User: The target is the pentatricopeptide repeat-containing protein At5g66520, from lamiids, and the binder is a nanobody.
Target sequence: MSHRCIITWNTMISGLAVNGLCDNFIKLFDNMCYEHLIKPNDVIFIAILSACAHGGLVEEGKIIFNRMVNEFGIEPRIEHYGCVVDILGRDGLLDKAIRFVGAMRLEPNAVIWATLLSVCRIYKNGICC
Starting nanobody: QVKLQESGGGLVQPGGSLRLSCASSVPIRNIYSMGWYRQAPGKQRELVAGIRADGSTNYADSVKGRFTISRDDAKNTVFLQMNSLTTEDTAVYYCNARIYDGFELYDYWGQGTQVTVSS

Predicted complex (target, then binder):
Amino acid sequence: MSHRCIITWNTMISGLAVNGLCDNFIKLFDNMCYEHLIKPNDVIFIAILSACAHGGLVEEGKIIFNRMVNEFGIEPRIEHYGCVVDILGRDGLLDKAIRFVGAMRLEPNAVIWATLLSVCRIYKNGICC
Amino acid sequence: QVKLQESGGGLVQPGGSLRLSCASSVPIRNIYSMGWYRQAPGKQRELVAGIRADGSTNYADSVKGRFTISRDDAKNTVFLQMNSLTTEDTAVYYCNARIYDGFELYDYWGQGTQVTVSS
Repeated sequence: MSHRCIITWNTMISGLAVNGLCDNFIKLFDNMCYEHLIKPNDVIFIAILSACAHGGLVEEGKIIFNRMVNEFGIEPRIEHYGCVVDILGRDGLLDKAIRFVGAMRLEPNAVIWATLLSVCRIYKNGICC
Repeated sequence: QVKLQESGGGLVQPGGSLRLSCASSVPIRNIYSMGWYRQAPGKQRELVAGIRADGSTNYADSVKGRFTISRDDAKNTVFLQMNSLTTEDTAVYYCNARIYDGFELYDYWGQGTQVTVSS
């Protein structure tokens, strides 16, 4: 019942974010939270942050991450940290991605290191490198 | 910038109780986590209790069952109820707040309040 409602919201919000409709997905997310009173979970934040990385939405990613941790009190999981590294790396912010991994309160796993290496390869192979 | 003000410390007999308060200059519903640390003379600062924005709590083993952390969002205040105090609880107690700004986690500390359990 409520699981199906949040899954539907996750799908719609993720779809808007992946397609770069940032005004729309933020409004839809707020509608879910404040008009429909559906509490976001850790999974929707993984989906939104991943979509922000795909769309190059660094500032929106910061806003969503801050709301996850400060507003909703959701402790970042390794998957959220991976999304942040991806957001920073796809936008060419390699130094910030490296600093972020170095400051993690969780021990980085193989997935985090693989993501960081992937970001390093993209940056080295990019025209602006 | 977050300012934290502790109060409620003092002198108490063994077996007694104290309630510490930590007032925040910003809404605590916008703070990722708040907590209490303590530092006895000659020892390192250690975690006593923490509380996150979702209300989840954690305690050091040495205080479990005796101390209770709580929050009052309307007063922007976090409390530490300390019961069954022993001389080993004598320390300066510091309030801590952790806040994300962007992707960065920042720590803020109060000035500390002295708790003395006299034998």
Every structure and every outcome we discuss comes from a computer model, not from an experiment. The first variant is N30G + D54N, with one swap in CDR1 and one in CDR2. How does it do?

Expert: It ranks higher than the start, so both swaps are carried forward. Residue 30 only grazes the target's Asn70 before and after. At 54, Asp rests against Gly73 in a target loop; Asn stays there and its side chain adds a hydrogen bond to that glycine's backbone. The binder's Arg52 gains one to the same backbone. A neutral amide probably suits this spot better than a charged acid, though the swaps were not separated.

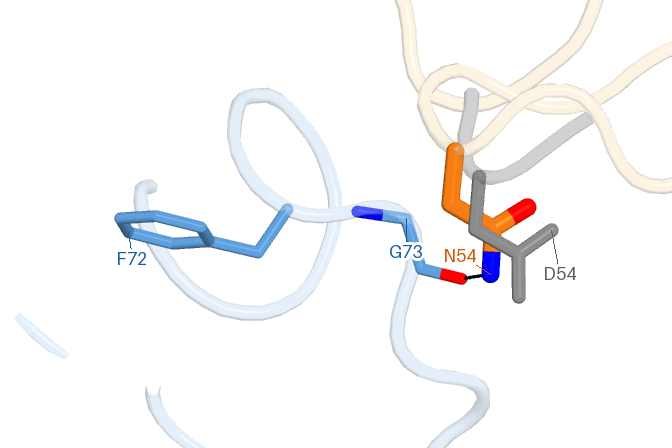
D54N in close-up, with the old side chain in gray, the new one in orange and the target's Phe72 and Gly73 in blue. Throughout, dashed lines are the polar contacts of just the one model drawn; the description keeps to bonds found in a majority of the models.

User: Next is Y32G + F103K: a CDR1 tyrosine becomes glycine, and a CDR3 phenylalanine becomes lysine.

Expert: This variant is much less likely to bind, by the model, and the working design stays as it was. Before the change, Tyr32 lies against the target's Val69, while Phe103 sits among helix residues Gly61, Lys62, Phe65, Val84, Ile87, Leu88 and Phe100. Afterwards the model offers no placement it trusts. Putting a positive charge into a largely greasy pocket, beside the target's own Lys62, is a likely cause, but losing the Tyr32 ring may contribute.

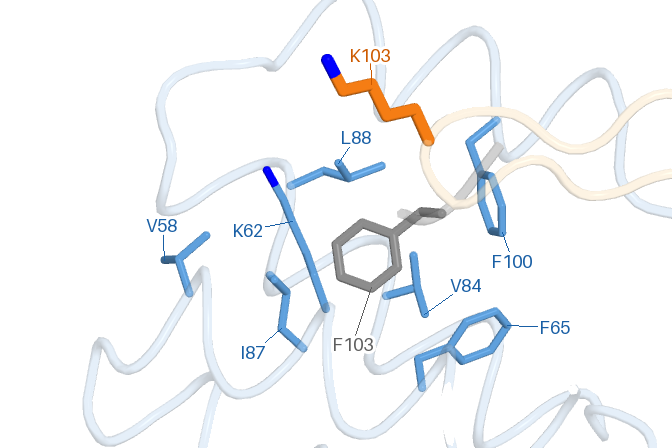
F103K in close-up, near the target's Phe65, Val84, Ile87, Leu88 and Phe100.

User: What about Y100M, a single swap in the middle of CDR3?

Expert: Predicted affinity drops sharply, and Tyr100 stays. Its ring packs against the target's Phe65 and Val69, and its backbone hydrogen-bonds to Asn70. With Met there, the model finds no reliable pose. Met is hydrophobic too, so greasiness alone seems not to be enough; the aromatic ring probably matters.

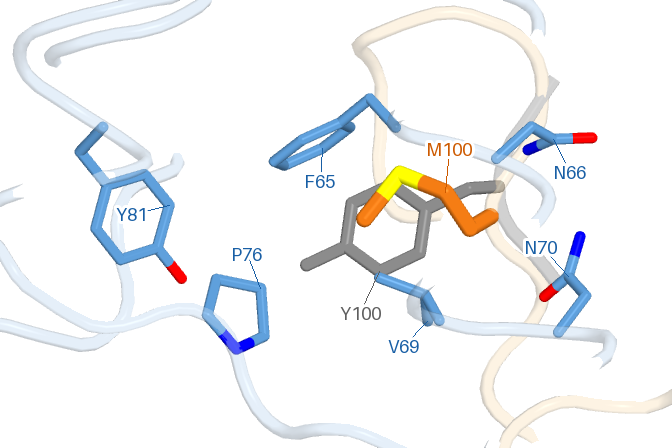
Y100M in close-up, with the target's Phe65, Val69 and Asn70 among the residues drawn.

User: Now I99E + E104Q, which adds an acid at one CDR3 position and removes one at another.

Expert: It is inferior by the score, so neither swap is kept. The contacts don't show why. Residue 99 makes only slight contact with the target's Asn70 either way, and residue 104 has no lasting contact before or after. There are even gains nearby: the binder's Leu105 packs on the target's Arg105, and the binder's Asp107 forms a salt bridge with it. Those additions don't rescue the ranking, and the two swaps can't be told apart.

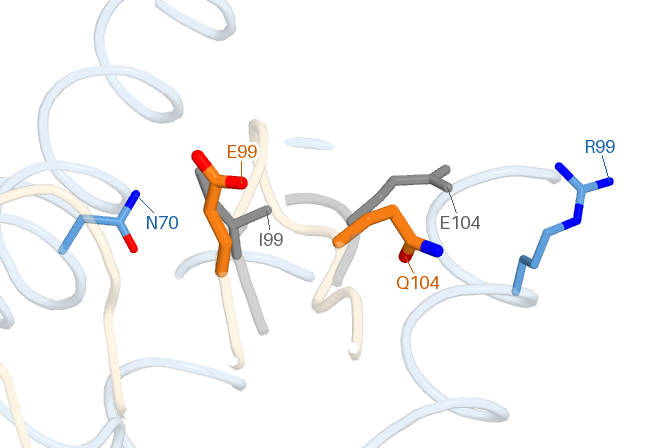
I99E and E104Q in close-up, with the target's Asn70 and Arg99.

User: A53S puts a small hydroxyl in CDR2. Does that change anything?

Expert: Yes, it is predicted to bind better, and Ser53 joins the working design. Ala53 lightly touches the target's Val69, Asn70, Glu71 and Gly73. The Ser side chain hydrogen-bonds to the backbone of Asn70 and Gly73, where a helix gives way to a loop. Ala has no polar group to offer there, which probably accounts for the gain.

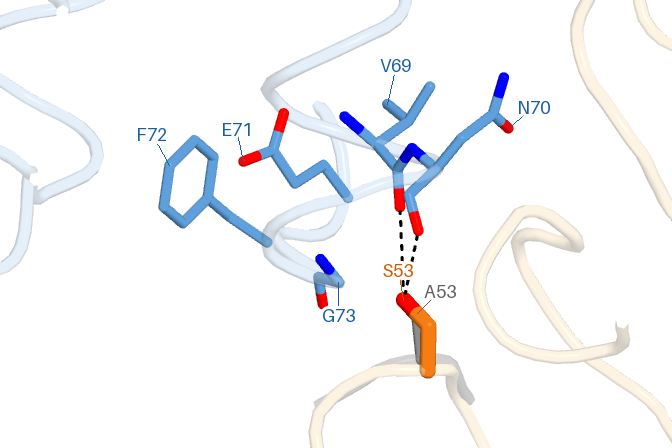
A53S in close-up, with the target's Asn70 and Gly73 among the residues drawn.

User: Then Y32F + S53A: the CDR1 tyrosine loses its hydroxyl, and position 53 goes back to alanine.

Expert: This one ranks lower, and the working design keeps Tyr32 and Ser53. Phe32 still packs on the target's Val69 and Glu75, just as Tyr32 does. Ala53 gives up the hydrogen bonds to Asn70 and Gly73, and Arg52 loses its own bond to the Gly73 backbone. Tyr100 picks up a backbone hydrogen bond to Asn66 and packing on Pro76, without making up the difference. The lost polar contacts are the likelier reason, but this variant alone can't prove it.

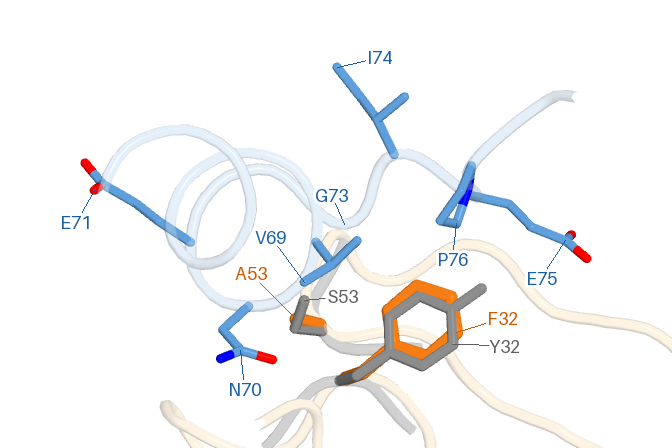
Y32F and S53A in close-up, with the target's Val69, Asn70, Gly73 and Glu75 among the residues drawn.

User: G102S + F103Y changes two neighbours in CDR3. What happens?

Expert: Predicted affinity decreases, and both swaps are dropped. The backbone of Gly102 hydrogen-bonds to the target's Asn66; Ser102 keeps only light contacts. Tyr103 bonds to the backbone of Lys62 but no longer packs on Gly61 or Ile87. Tyr32 gains a hydrogen bond to Glu75 and Glu104 a salt bridge with Arg99, while Arg52 loses its bond to Gly73. The lost backbone bond and the thinner packing may outweigh the gains, with the blame shared between two swaps.

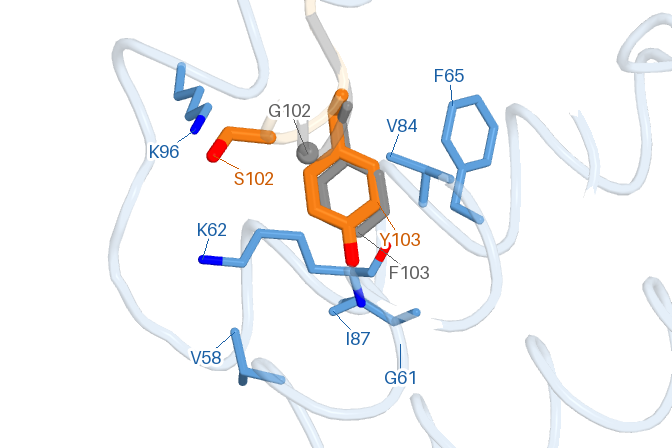
G102S and F103Y in close-up, with the target's Gly61, Lys62, Phe65 and Ile87 among the residues drawn.

User: Does F103Y behave the same way in G30K + F103Y, where the other swap is in CDR1?

Expert: Here the score hardly moves, so the working design is unchanged. Lys30, like Gly30, only brushes the target's Asn70. Tyr103 again bonds to the Lys62 backbone and again loses Gly61 and Ile87, and Tyr32 now also packs on Gly73. The new polar contact may offset the lost packing, but a balance between the two swaps is equally possible.

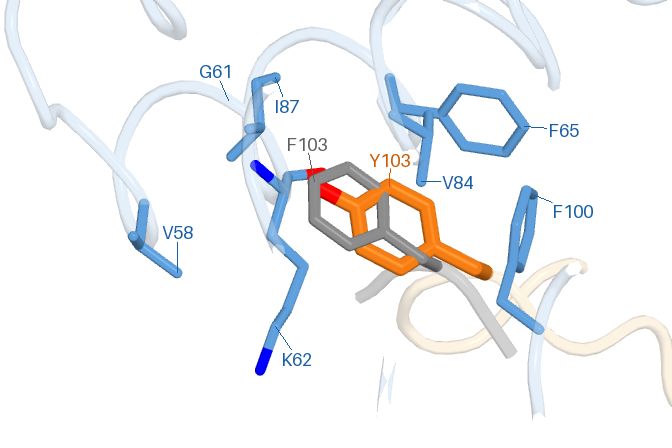
F103Y in close-up, with the target's Gly61, Lys62, Phe65 and Ile87 among the residues drawn.

User: R98E + D101Y reverses a charge at the start of CDR3 and replaces an acid with an aromatic residue.

Expert: It is superior by the score, and both swaps enter the working design. Arg98 sits close to the target's Arg105, like charge facing like; Glu98 forms a salt bridge with it instead. Residue 101 barely meets the target's Asn66 in either form. Turning repulsion into attraction is the likely source of the gain, although D101Y was never tried alone.

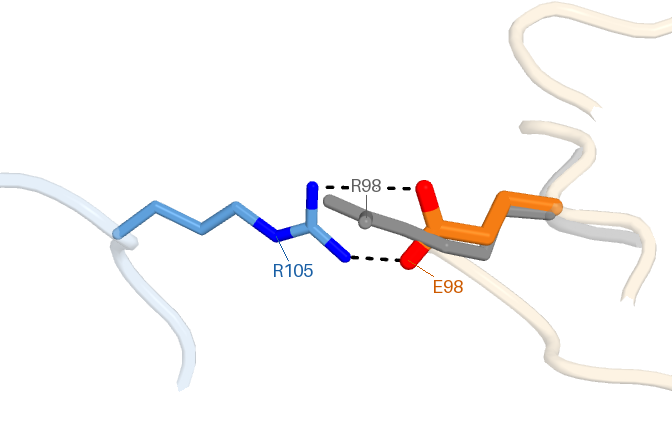
R98E in close-up, facing the target's Arg105.

User: What does Y32F do by itself?

Expert: Next to nothing: the variant ranks level with the working design, which keeps Tyr32. Phe32 holds the packing on the target's Val69 and Glu75 and adds Gly73. The ring seems to do the work here, with the hydroxyl dispensable. That also makes S53A the likelier culprit in the earlier Y32F + S53A variant.

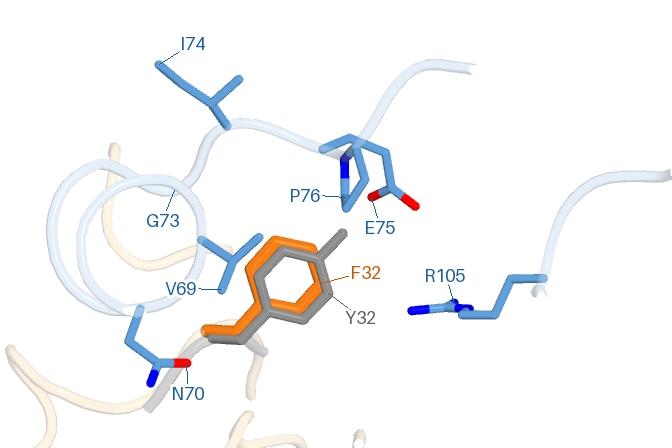
Y32F in close-up, with the target's Val69, Gly73 and Glu75 among the residues drawn.

User: And F103Y by itself?

Expert: It is predicted to bind far worse, so Phe103 remains. Yet the contacts look healthy: Tyr103 hydrogen-bonds to the backbone of the target's Val58 and Lys62 and keeps most of the packing, losing only Ile87. A polar hydroxyl in a greasy pocket may be costly, but the contacts don't explain so large a fall, or why G30K + F103Y held level in the earlier working design.

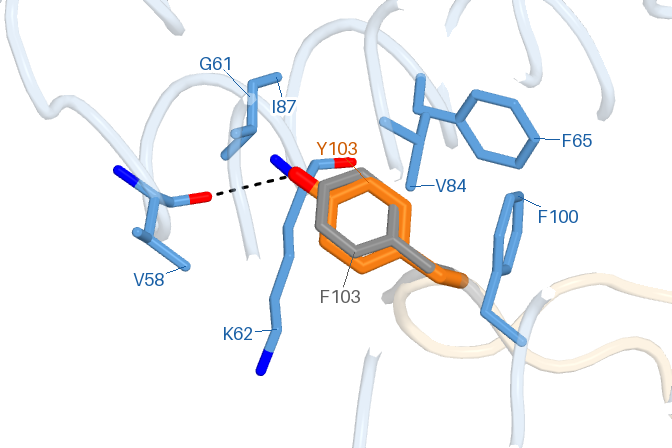
F103Y in close-up, with the target's Val58, Lys62, Phe65 and Ile87 among the residues drawn.

User: L105Y gives CDR3 another aromatic residue. Is it useful?

Expert: The model sees no real difference, and the binder keeps Leu105. That leucine just reaches the target's Arg105, whereas Tyr105 packs on it and hydrogen-bonds to it. The extra contacts bring no predicted benefit, perhaps because Glu98 already engages the same arginine.

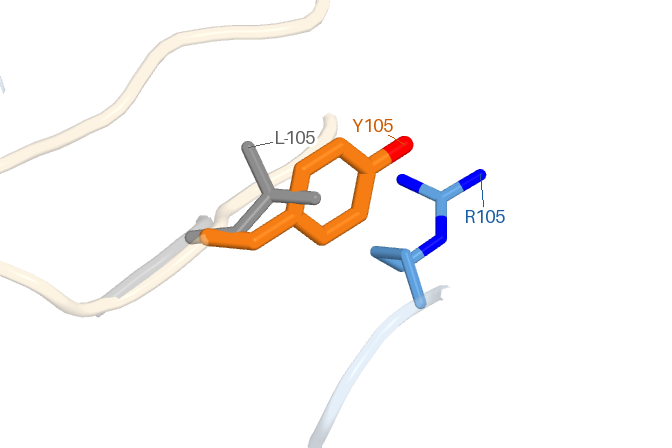
L105Y in close-up, beside the target's Arg105.

User: How about I99Y + F103Y, both in CDR3?

Expert: This variant ranks far lower and is set aside. Ile99 has only a slight contact with the target's Asn70, while Phe103 fills the helix pocket. With both tyrosines in place, no trustworthy pose emerges. F103Y alone already causes a large predicted loss in this working design, so what I99Y adds is unclear.

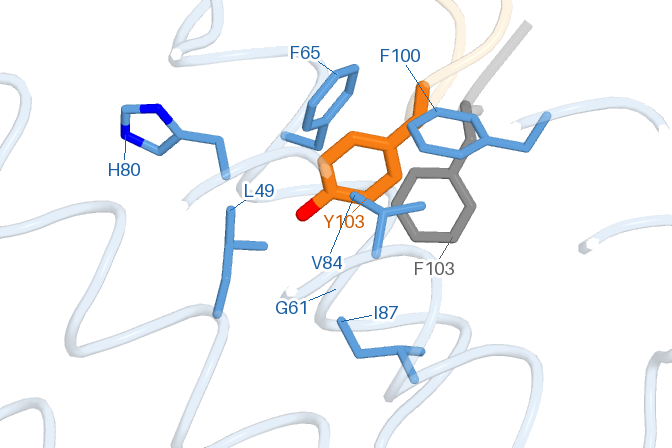
F103Y laid onto the earlier design's pose, with the target's Phe65, Val84, Ile87 and Phe100 among the residues drawn.

User: R29K + F103K pairs a like-for-like charge swap in CDR1 with a lysine at 103.

Expert: It is much less likely to bind, by the model, so Arg29 and Phe103 stay. Arg29 only skims the target's Asn70 and Glu71, and Lys would keep its positive charge. Phe103 has far more to lose, and again the model can't settle on a pose. Lysine's charge in the hydrophobic pocket is the probable problem, as in Y32G + F103K, though neither variant isolates it.

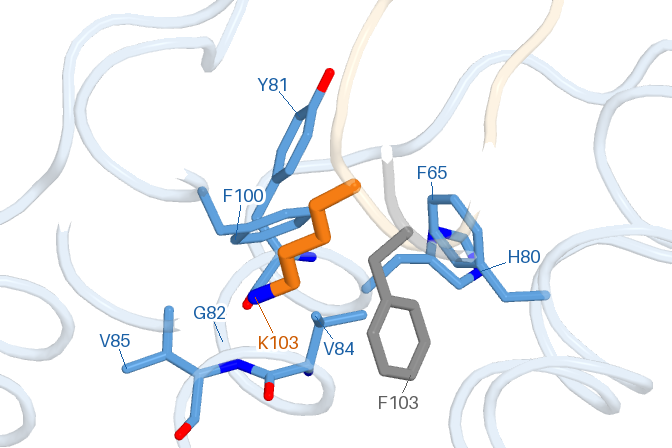
F103K laid onto the earlier design's pose, with the target's Phe65, Val84 and Phe100 among the residues drawn.

User: And I31F + S53A, with a larger CDR1 side chain and alanine at 53 again?

Expert: Predicted affinity goes down, and the working design stands. Residue 31 touches the target's Asn70 only lightly, as Ile or as Phe. Ala53 loses the hydrogen bonds to the Asn70 and Gly73 backbone, keeping just loose contacts. That loss is the likelier reason, since S53A also accompanied a decline beside Y32F, but I31F has no test of its own.

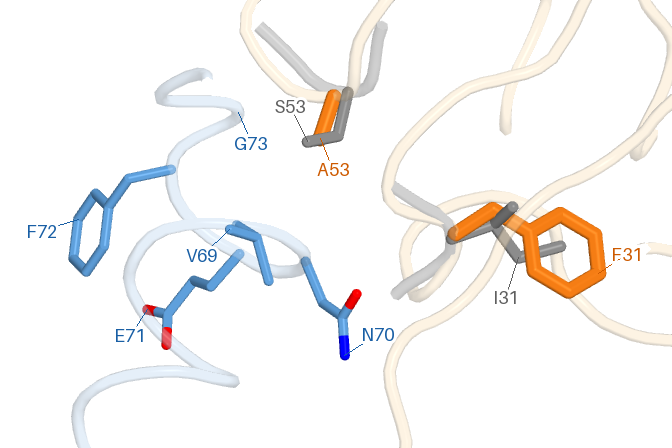
I31F and S53A in close-up, with the target's Val69, Asn70 and Gly73 among the residues drawn.

User: So which design comes out on top?

Expert: The best is the working design carrying N30G, D54N, A53S, R98E and D101Y. It ranks far above the start, and the model is moderately confident in its interface.
Final nanobody: QVKLQESGGGLVQPGGSLRLSCASSVPIRGIYSMGWYRQAPGKQRELVAGIRSNGSTNYADSVKGRFTISRDDAKNTVFLQMNSLTTEDTAVYYCNAEIYYGFELYDYWGQGTQVTVSS

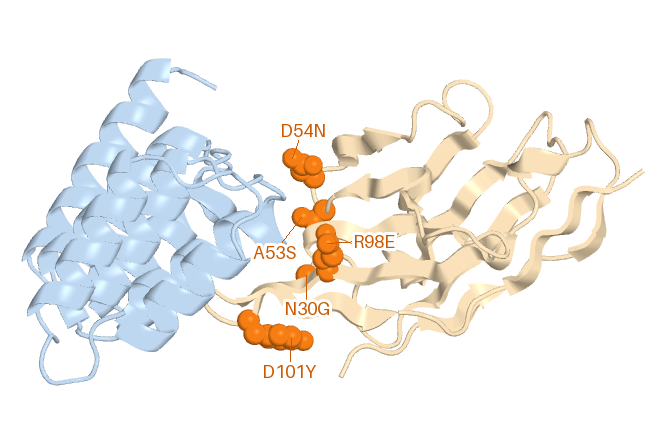
The whole final complex, with the target in pale blue, the binder in pale orange and the side chains that differ from the start as orange spheres.

User: What does this target want from a binder?

Expert: The predictions favor a hydrophobic, aromatic CDR3 set against the target's helices, with polar CDR2 contacts at the neighbouring loop.

Position 103 calls for Phe in the pocket around Phe65, Val84, Ile87 and Phe100. Avoid Lys, which failed badly in both pairings; Tyr is risky, ranging from no change to a large loss. Position 100 wants Tyr, not Met. Position 32 needs an aromatic ring, and Tyr or Phe serves equally well.

In CDR2, favor Ser at 53 over Ala, for its bonds to the Asn70 and Gly73 backbone. Asn at 54 looks better than Asp, with some doubt because it arrived with N30G. Arg52 pairs with the target's Glu75 and was never varied.

Near the target's Arg105, an acid at 98 looks right and a positive charge is best avoided, though D101Y came along with that change. Gly102 is worth keeping for its backbone bond to Asn66, but Ser was tried there only beside F103Y. Finally, more contacts don't guarantee a better prediction: L105Y gained some and stayed level, and F103Y gained hydrogen bonds and fell.